# Shaping an antibody interface against a bacterial CoA-binding protein

The target, a bacterial CoA-binding protein: MQHNNSAPSIATDDELREVLAAARMIAVIGLSDDVDRPSYGVAQYLQRQGYRIIPVNPEISTVLGEPAYPDLLSVPDAVDIVDIFRRSSAVSGHVDEVIEKGAKLIWMQLGVRDDAAADRARRAGIPVITNRCLAVEHNRLVRWRR

The starting antibody Fv, numbered sequentially along its heavy (H:) and light (L:) chains: VH: QVQLQQSDAELVKPGASVKISCKASGYTDEMPNIHWVKQKPEQGLEWIGYIQLFFGITKYNEKFKGKATLTADKSSSTAYMQLNSLTSEDSAVYFCKMSGGSYWGQGTTLTVSS VL: DIVMTQSQKFMSTSLGNRVSVTCKASQNVGDRYAWFQQKPGQSPKTLIYSKNTRNSGVPDRFTGSGSGTDFTLTINNVQSEDLAEYFCQQIYTTPSTFGGGTKLEIK

Predicted structure:
Amino acid sequence: MQHNNSAPSIATDDELREVLAAARMIAVIGLSDDVDRPSYGVAQYLQRQGYRIIPVNPEISTVLGEPAYPDLLSVPDAVDIVDIFRRSSAVSGHVDEVIEKGAKLIWMQLGVRDDAAADRARRAGIPVITNRCLAVEHNRLVRWRR
Amino acid sequence: QVQLQQSDAELVKPGASVKISCKASGYTDEMPNIHWVKQKPEQGLEWIGYIQLFFGITKYNEKFKGKATLTADKSSSTAYMQLNSLTSEDSAVYFCKMSGGSYWGQGTTLTVSS
Amino acid sequence: DIVMTQSQKFMSTSLGNRVSVTCKASQNVGDRYAWFQQKPGQSPKTLIYSKNTRNSGVPDRFTGSGSGTDFTLTINNVQSEDLAEYFCQQIYTTPSTFGGGTKLEIK
């Protein structure tokens, strides 16, 4: 299945805002159950904004009241955004799973970057953000309006 | 290097309120939590709760709900703990602690005396 | 709430000895715990945290072991500056809870 005719654009702040506002289901790869880790704080913020958080981490069973899955392909639900908190060397495999499962946006958090994997996802019709915090950008783009 | 600077010791009357501050600097984490801990002389430690410094998300120990209120000022990187309806049981040293390791404030001694 | 128990309130030893401070959790906390040191009149200092990880700047004579419910802080080659109180803490679930402390005296 190709994504290219229905893939959202994120070239502008308004386009990214629309993707974030329309999303409902966010898979968080590498979500920790440690309240002091950045992945927890970001997921907690997004959950408080009304998103359904789907934790993906083989080392945990439950976080933020949600059951965790060992990998993305075992998630039964369709996902809108895949948010990645993994070291850059692990990103390539996760991106390949997203291409197989489908999503509207891949988000690589601060310090997470793999340009080759990002290019593969973009060629598959999935826009990619790298080295940014989803919570910070969501607060800037979506929460600030009248 | 991370530093947590707490406000000075307080001497207050029963029934009053007090607001203790914890100013953070030198951290690189975009989502830091500030935890608050109570220590009474010759007694153990009690976890009060935490606040996420930038978005103000809080979690409380149920024991301290109604006693403690956690707030934060993102622009100054400062967390606050307000303690209400003070009694002698609130006399303690209060520490703040930043998420991610060994970063403790110097402590703020609160003395509640009639 | 998870109760953290340090059964020994006081321990006494000599310079150069090896001591073990123990802590027991009332429930399985996996490896989500910490040890910290508090010298008289000072702020606590975190020694060991999750997965028995020694905190930066902590001498390698401090080691943590255990998981689940039983945890041990071992101090090898005890030095005079190790005169302190040692607390365990579970960081597995809220409310986070602390052991009652173990005071180490050095002869």

All structures, and all effects on binding, were computed rather than measured.

## The heavy-chain loops

Trial 1 applied H:p.Asp29Phe/H:p.Tyr50Gln to the starting design, the first baseline. H:Asp29 had grazed target Asp36 and Pro38, while H:Tyr50 had packed on Val35 and hydrogen-bonded to Gln44 (unprefixed residues are the target's). The swaps made for a far worse predicted binder. No reliable pose emerged; glutamine may have been a poor substitute for a ring against Val35.

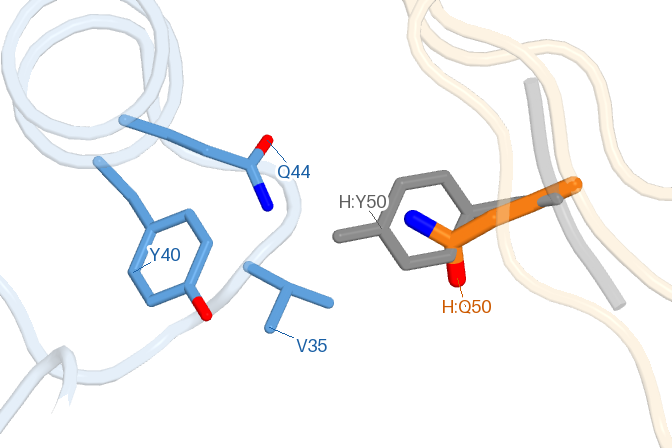
H:p.Tyr50Gln near Val35, Tyr40 and Gln44, with the old side chain gray, the new one orange and target residues blue. In every panel, a dashed line is a polar contact in that particular model; the text goes by what most predictions agree on, which may be fewer bonds.

Trial 2 tested H:p.Glu30Gln/H:p.His35Met/H:p.Ser99Asp. H:Glu30 had rested on Leu110, and H:His35 and H:Ser99 on Asp36, with the histidine also hydrogen-bonding to it. Relative to the baseline, the swaps greatly weakened the predicted association. The complex was too uncertain to interpret, but removing a hydrogen-bond partner of Asp36 while adding negative charge nearby was plausibly costly.

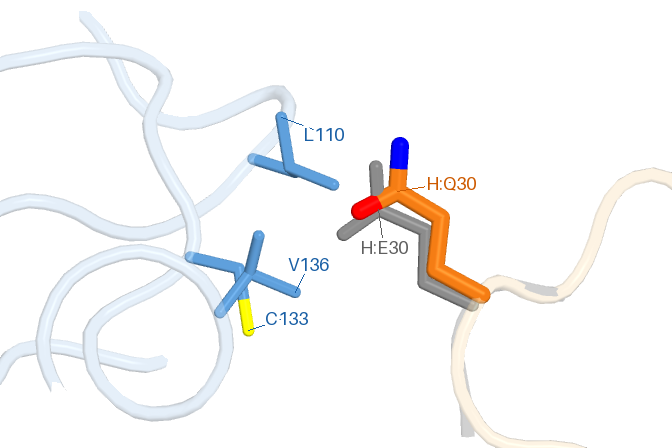
H:p.Glu30Gln, overlaid on the earlier pose, near Leu110, Cys133 and Val136.

Trial 3 introduced H:p.Met31Tyr/H:p.His35Lys/H:p.Phe55Thr. H:Met31 had lain against Gly41 and Val42, H:His35 had bonded to Asp36, and H:Phe55 had packed on helical residues Tyr45, Ala135 and Asn139. With these swaps in place, predicted binding was far weaker than for the baseline. No dependable pose showed why, although threonine offered much less nonpolar surface than phenylalanine.

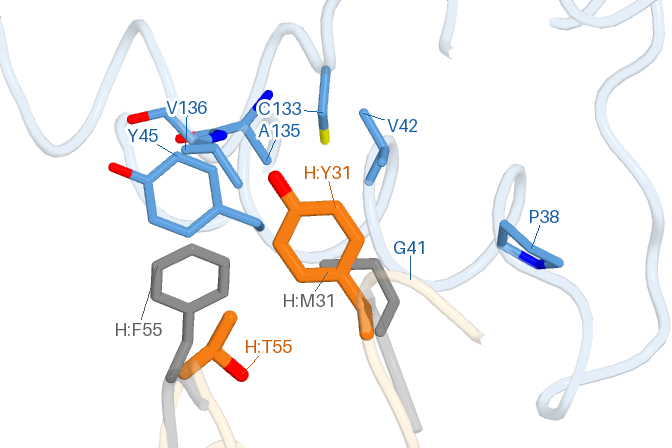
H:p.Met31Tyr/H:p.Phe55Thr, overlaid on the earlier pose, near Gly41, Val42, Tyr45 and Ala135.

Trial 4 combined H:p.Asn33Trp/H:p.Gly56Trp. H:Asn33 had hydrogen-bonded to Asp36 and the Val35 backbone, whereas H:Gly56 had only brushed Arg48. Set against the baseline, this variant was a far weaker predicted binder. Its placement was unresolved; a bulky indole probably could not reproduce the bonding of the compact asparagine amide.

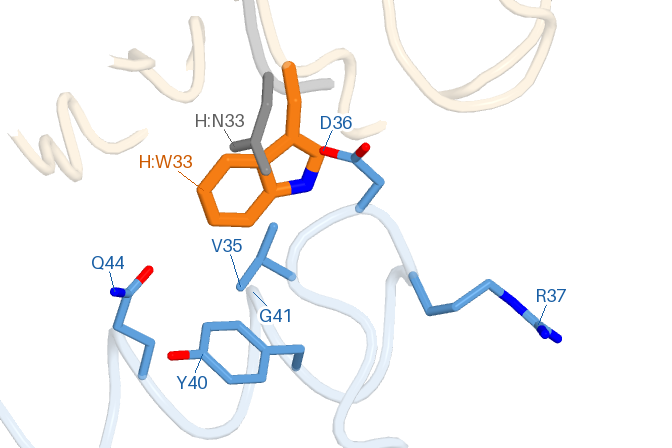
H:p.Asn33Trp, overlaid on the earlier pose, near Val35, Asp36 and Tyr40.

## Around the target's acidic loop

Trial 5 paired H:p.Asn33Trp/L:p.Arg32Ile, again replacing the partner of Val35 and Asp36. L:Arg32, in CDR-L1, had formed salt bridges with Asp33 and Asp34 and packed on the latter. With these swaps, the design ranked far below the baseline in predicted binding. No convincing complex formed, perhaps because both chains had lost polar contacts with the same acidic loop.

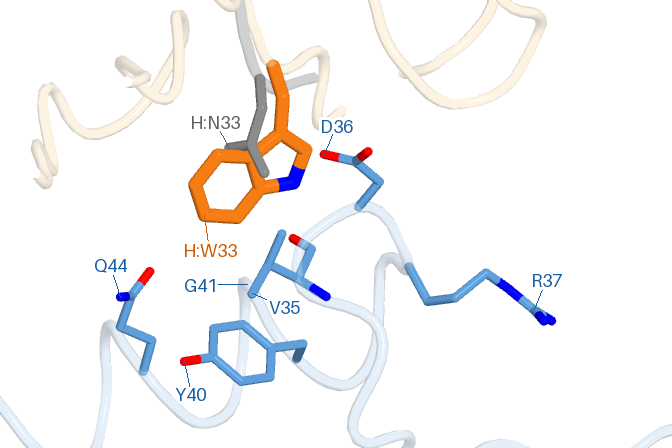
H:p.Asn33Trp, overlaid on the earlier pose, beside target residues Val35 to Arg37.

Trial 6 made H:p.Asp29Leu/H:p.Tyr50Asn/H:p.Gly56Glu. H:Asp29 had skimmed Asp36 and Pro38, H:Gly56 had skimmed Arg48, and H:Tyr50 had engaged Val35 and Gln44. The combination made for a much worse predicted binder. The pose was again uncertain. As in trial 1, an amide had replaced the tyrosine ring, but H:Asp29 had also changed both times, leaving the cause open.

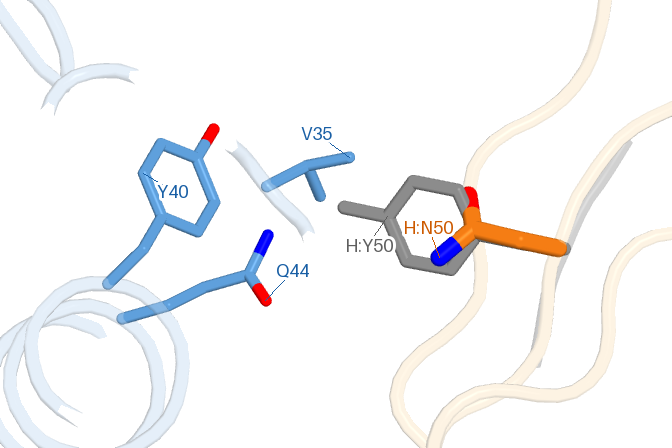
H:p.Tyr50Asn near Val35, Tyr40 and Gln44.

## CDR-H2 and the target helices

Trial 7 tested H:p.Phe55Leu/L:p.Arg32Thr. The phenylalanine had covered Tyr45, Ala135 and Asn139, and the arginine had paired with Asp33 and Asp34. Relative to the baseline, the swaps sharply weakened the modelled association. No trustworthy pose remained. Leucine kept hydrophobic character without the flat ring, but the lost positive charge alone might have explained the result.

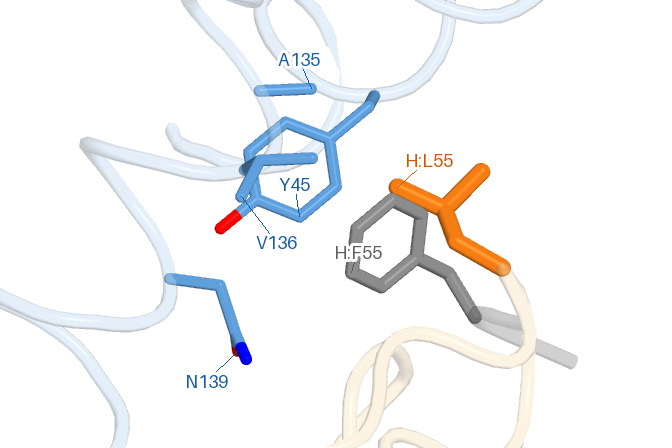
H:p.Phe55Leu near Tyr45, Ala135, Val136 and Asn139.

Trial 8 introduced H:p.Phe54Tyr/H:p.Ile57Phe. H:Phe54 had made no lasting contact, while H:Ile57 had packed on Gln44, Tyr45 and Arg48. With these swaps in place, predicted binding was stronger, and the variant became the baseline. H:Tyr54 reached Val136, and H:Phe57 kept the isoleucine's partners. Broader aromatic coverage of the helices probably helped, though neither swap was tested alone. The gain came despite H:Met31 losing contact with Gly41 and H:Tyr50 losing its hydrogen bond to Gln44.

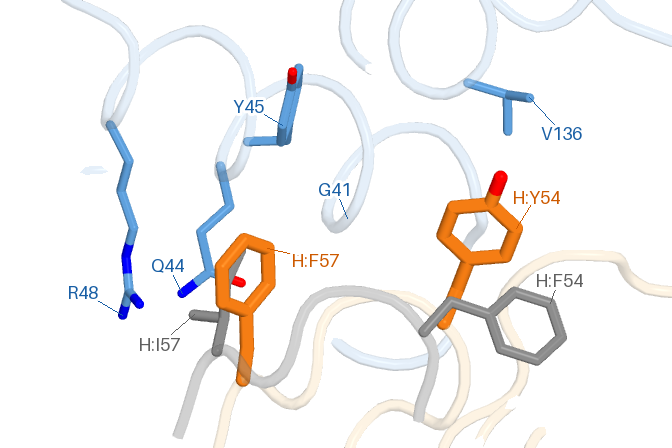
H:p.Phe54Tyr/H:p.Ile57Phe near Gln44, Tyr45, Arg48 and Val136.

Trial 9 applied H:p.Phe55Pro/H:p.Ser99Trp. H:Phe55 had sat against Tyr45, Ala135 and Asn139, and H:Ser99, in CDR-H3, against Asp36. Set against the new baseline, the variant was a far weaker predicted binder. It had no credible pose. Proline removed the aromatic ring and could have distorted CDR-H2, while tryptophan may have been too large beside Asp36.

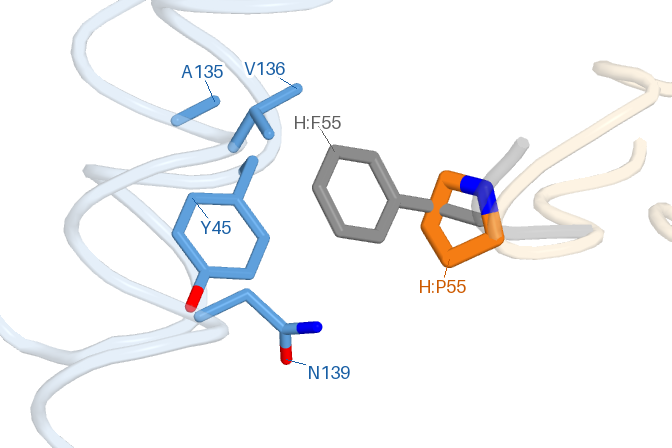
H:p.Phe55Pro, overlaid on the earlier pose, near Tyr45, Ala135 and Asn139.

## CDR-H1, the light chain and the target loops

Trial 10 combined H:p.Glu30Pro/L:p.Gly30Arg. In the baseline, H:Glu30 had packed on Leu110 and Val136, and L:Gly30 had no steady partner. With these swaps, the design ranked above the baseline in predicted binding and replaced it. L:Arg30 formed a salt bridge with Asp33, H:Pro30 packed on Leu110, and H:Met31 regained Gly41. Either the added ion pair or an uncharged ring against leucine could have supplied the gain.

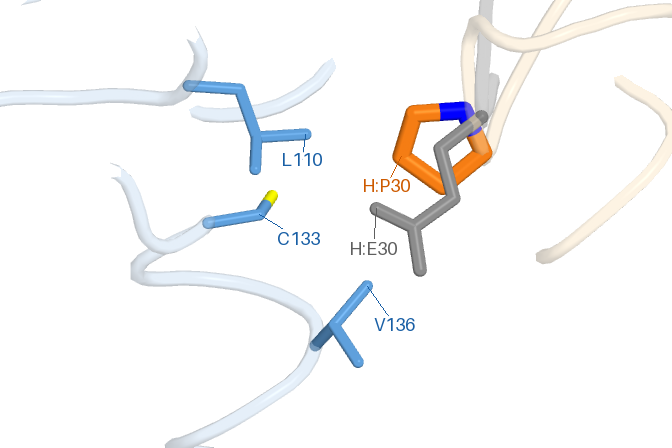
H:p.Glu30Pro near Leu110, Cys133 and Val136.

Trial 11 made H:p.Asn33Ser/H:p.Ser99Tyr. H:Asn33 had hydrogen-bonded to Asp36 and the Val35 backbone, and H:Ser99 had packed on Asp36. The swaps made for a worse predicted binder, so the baseline stood. H:Ser33 only grazed Val35 and Asp36, and H:Tyr99 scarcely met Asp36. Serine was probably too short to preserve the hydrogen bonds, and the larger tyrosine gained no packing.

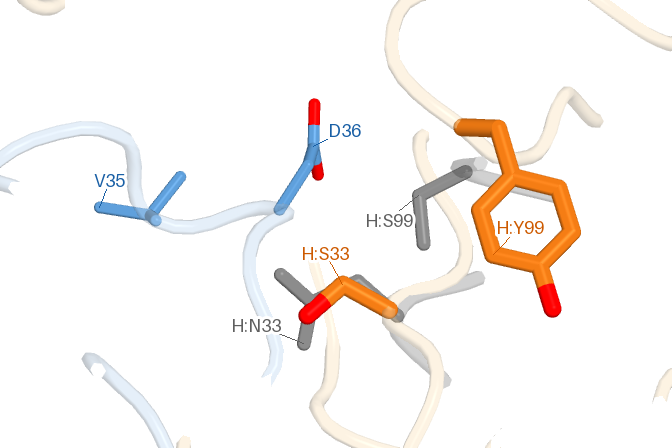
H:p.Asn33Ser/H:p.Ser99Tyr beside Val35 and Asp36.

Trial 12 introduced L:p.Lys51Asp/L:p.Thr94Leu/L:p.Ser96Arg at positions that had lacked steady target contacts. Relative to the baseline, the swaps strengthened the predicted association, and all were carried forward. In CDR-L3, L:Leu94 packed on Val35 and L:Arg96 formed salt bridges with Asp34 and Asp36. Together they matched a loop that presented a hydrophobic side chain between acids, which likely explained the gain. L:Asp51 made no steady contact, and its contribution was unknown.

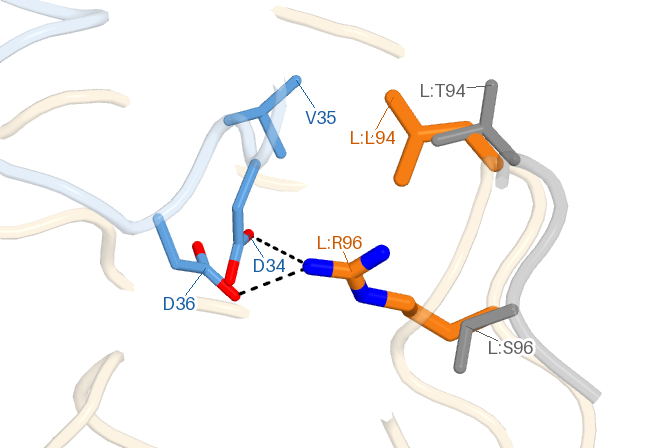
L:p.Thr94Leu/L:p.Ser96Arg facing Asp34, Val35 and Asp36.

Trial 13 tested H:p.Asn33Tyr/L:p.Arg32Asn. H:Asn33 had retained its bonds to Val35 and Asp36, while L:Arg32 had paired with Asp33 and packed on Asp34. With these swaps in place, predicted binding was far weaker than for the baseline. H:Tyr33 packed on Val35 and Gly41 and hydrogen-bonded to Gln44, but L:Asn32 hardly reached Asp34, and L:Leu94 lost Val35. The new contacts apparently could not make up for the lost polar ones.

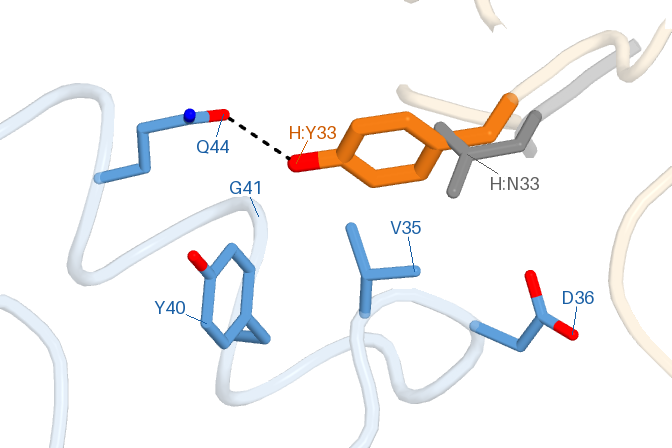
H:p.Asn33Tyr near Val35, Asp36, Gly41 and Gln44.

Trial 14 applied H:p.Asp29Arg/L:p.Arg32Lys/L:p.Leu94Ile. H:Asp29 had brushed Pro38, L:Arg32 had engaged Asp33 and Asp34, and L:Leu94 had packed on Val35. Set against the baseline, the variant was a weaker predicted binder and was not kept. H:Arg29 and L:Ile94 preserved their predecessors' contacts, whereas L:Lys32 had no steady partner. This suggested that the position needed arginine's reach and broad guanidinium group as well as its charge.

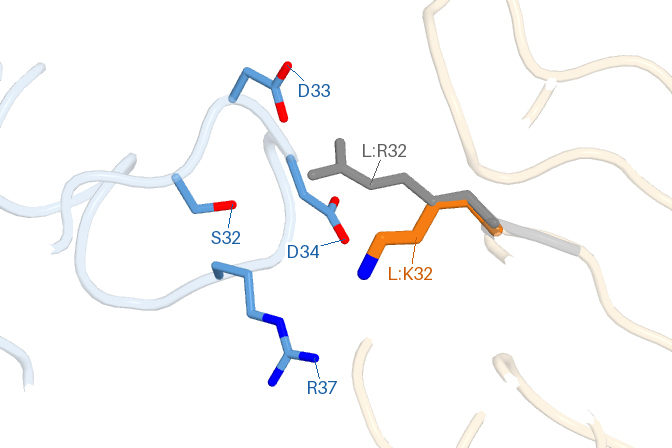
L:p.Arg32Lys near target Ser32, Asp33, Asp34 and Arg37.

## The assembled interface

The best design came from trial 12 and carried H:p.Glu30Pro/H:p.Phe54Tyr/H:p.Ile57Phe and L:p.Gly30Arg/L:p.Lys51Asp/L:p.Thr94Leu/L:p.Ser96Arg. It was predicted to bind far better than the starting design, with a confidently modelled interface.

Its sequence: VH: QVQLQQSDAELVKPGASVKISCKASGYTDPMPNIHWVKQKPEQGLEWIGYIQLYFGFTKYNEKFKGKATLTADKSSSTAYMQLNSLTSEDSAVYFCKMSGGSYWGQGTTLTVSS VL: DIVMTQSQKFMSTSLGNRVSVTCKASQNVRDRYAWFQQKPGQSPKTLIYSDNTRNSGVPDRFTGSGSGTDFTLTINNVQSEDLAEYFCQQIYTLPRTFGGGTKLEIK

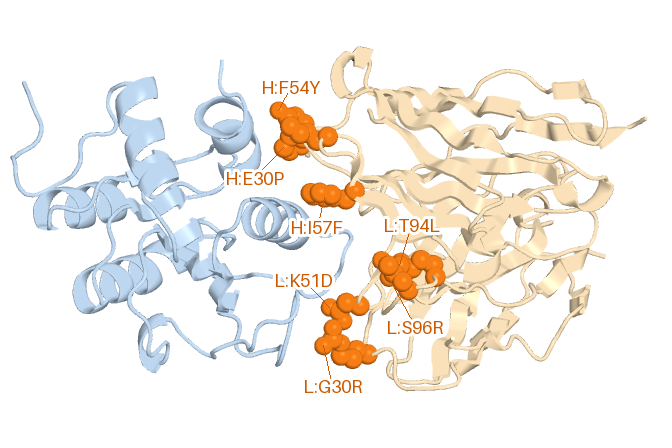
The whole final complex, with the target pale blue, the binder pale orange and side chains that differ from the start as orange spheres.

## What the target wanted

At the loop from Asp33 to Asp36, the predictions favored arginines and well-placed hydrogen-bond partners. L:Arg30 and L:Arg32 paired with Asp33, and L:Arg96 with Asp34 and Asp36. H:Asn33 and H:His35 hydrogen-bonded to Asp36, with the small H:Ser99 alongside, and H:Asn33 also held the Val35 backbone. The Val35 side chain suited the nonpolar surfaces of H:Tyr50 and L:Leu94.

On the helices, the predictions favored aromatic and hydrophobic packing: H:Phe55 on Tyr45, Ala135 and Asn139, H:Phe57 on Gln44, Tyr45 and Arg48, H:Tyr54 on Val136, and H:Met31 on Gly41 and Val42. H:Pro30 covered Leu110 and, in the final model, Val136.

The predictions disfavored designs that replaced H:Asn33, H:His35 or L:Arg32 (even with lysine), removed the ring of H:Tyr50 or H:Phe55, or put bulk or negative charge at H:Ser99. Variants changing H:Asp29, H:Met31 or H:Gly56 also fared poorly. Because every swap had companions, these cautions applied most firmly to the combinations. Each favored step kept the central contacts and recruited a previously idle position with chemistry matching the target surface opposite it.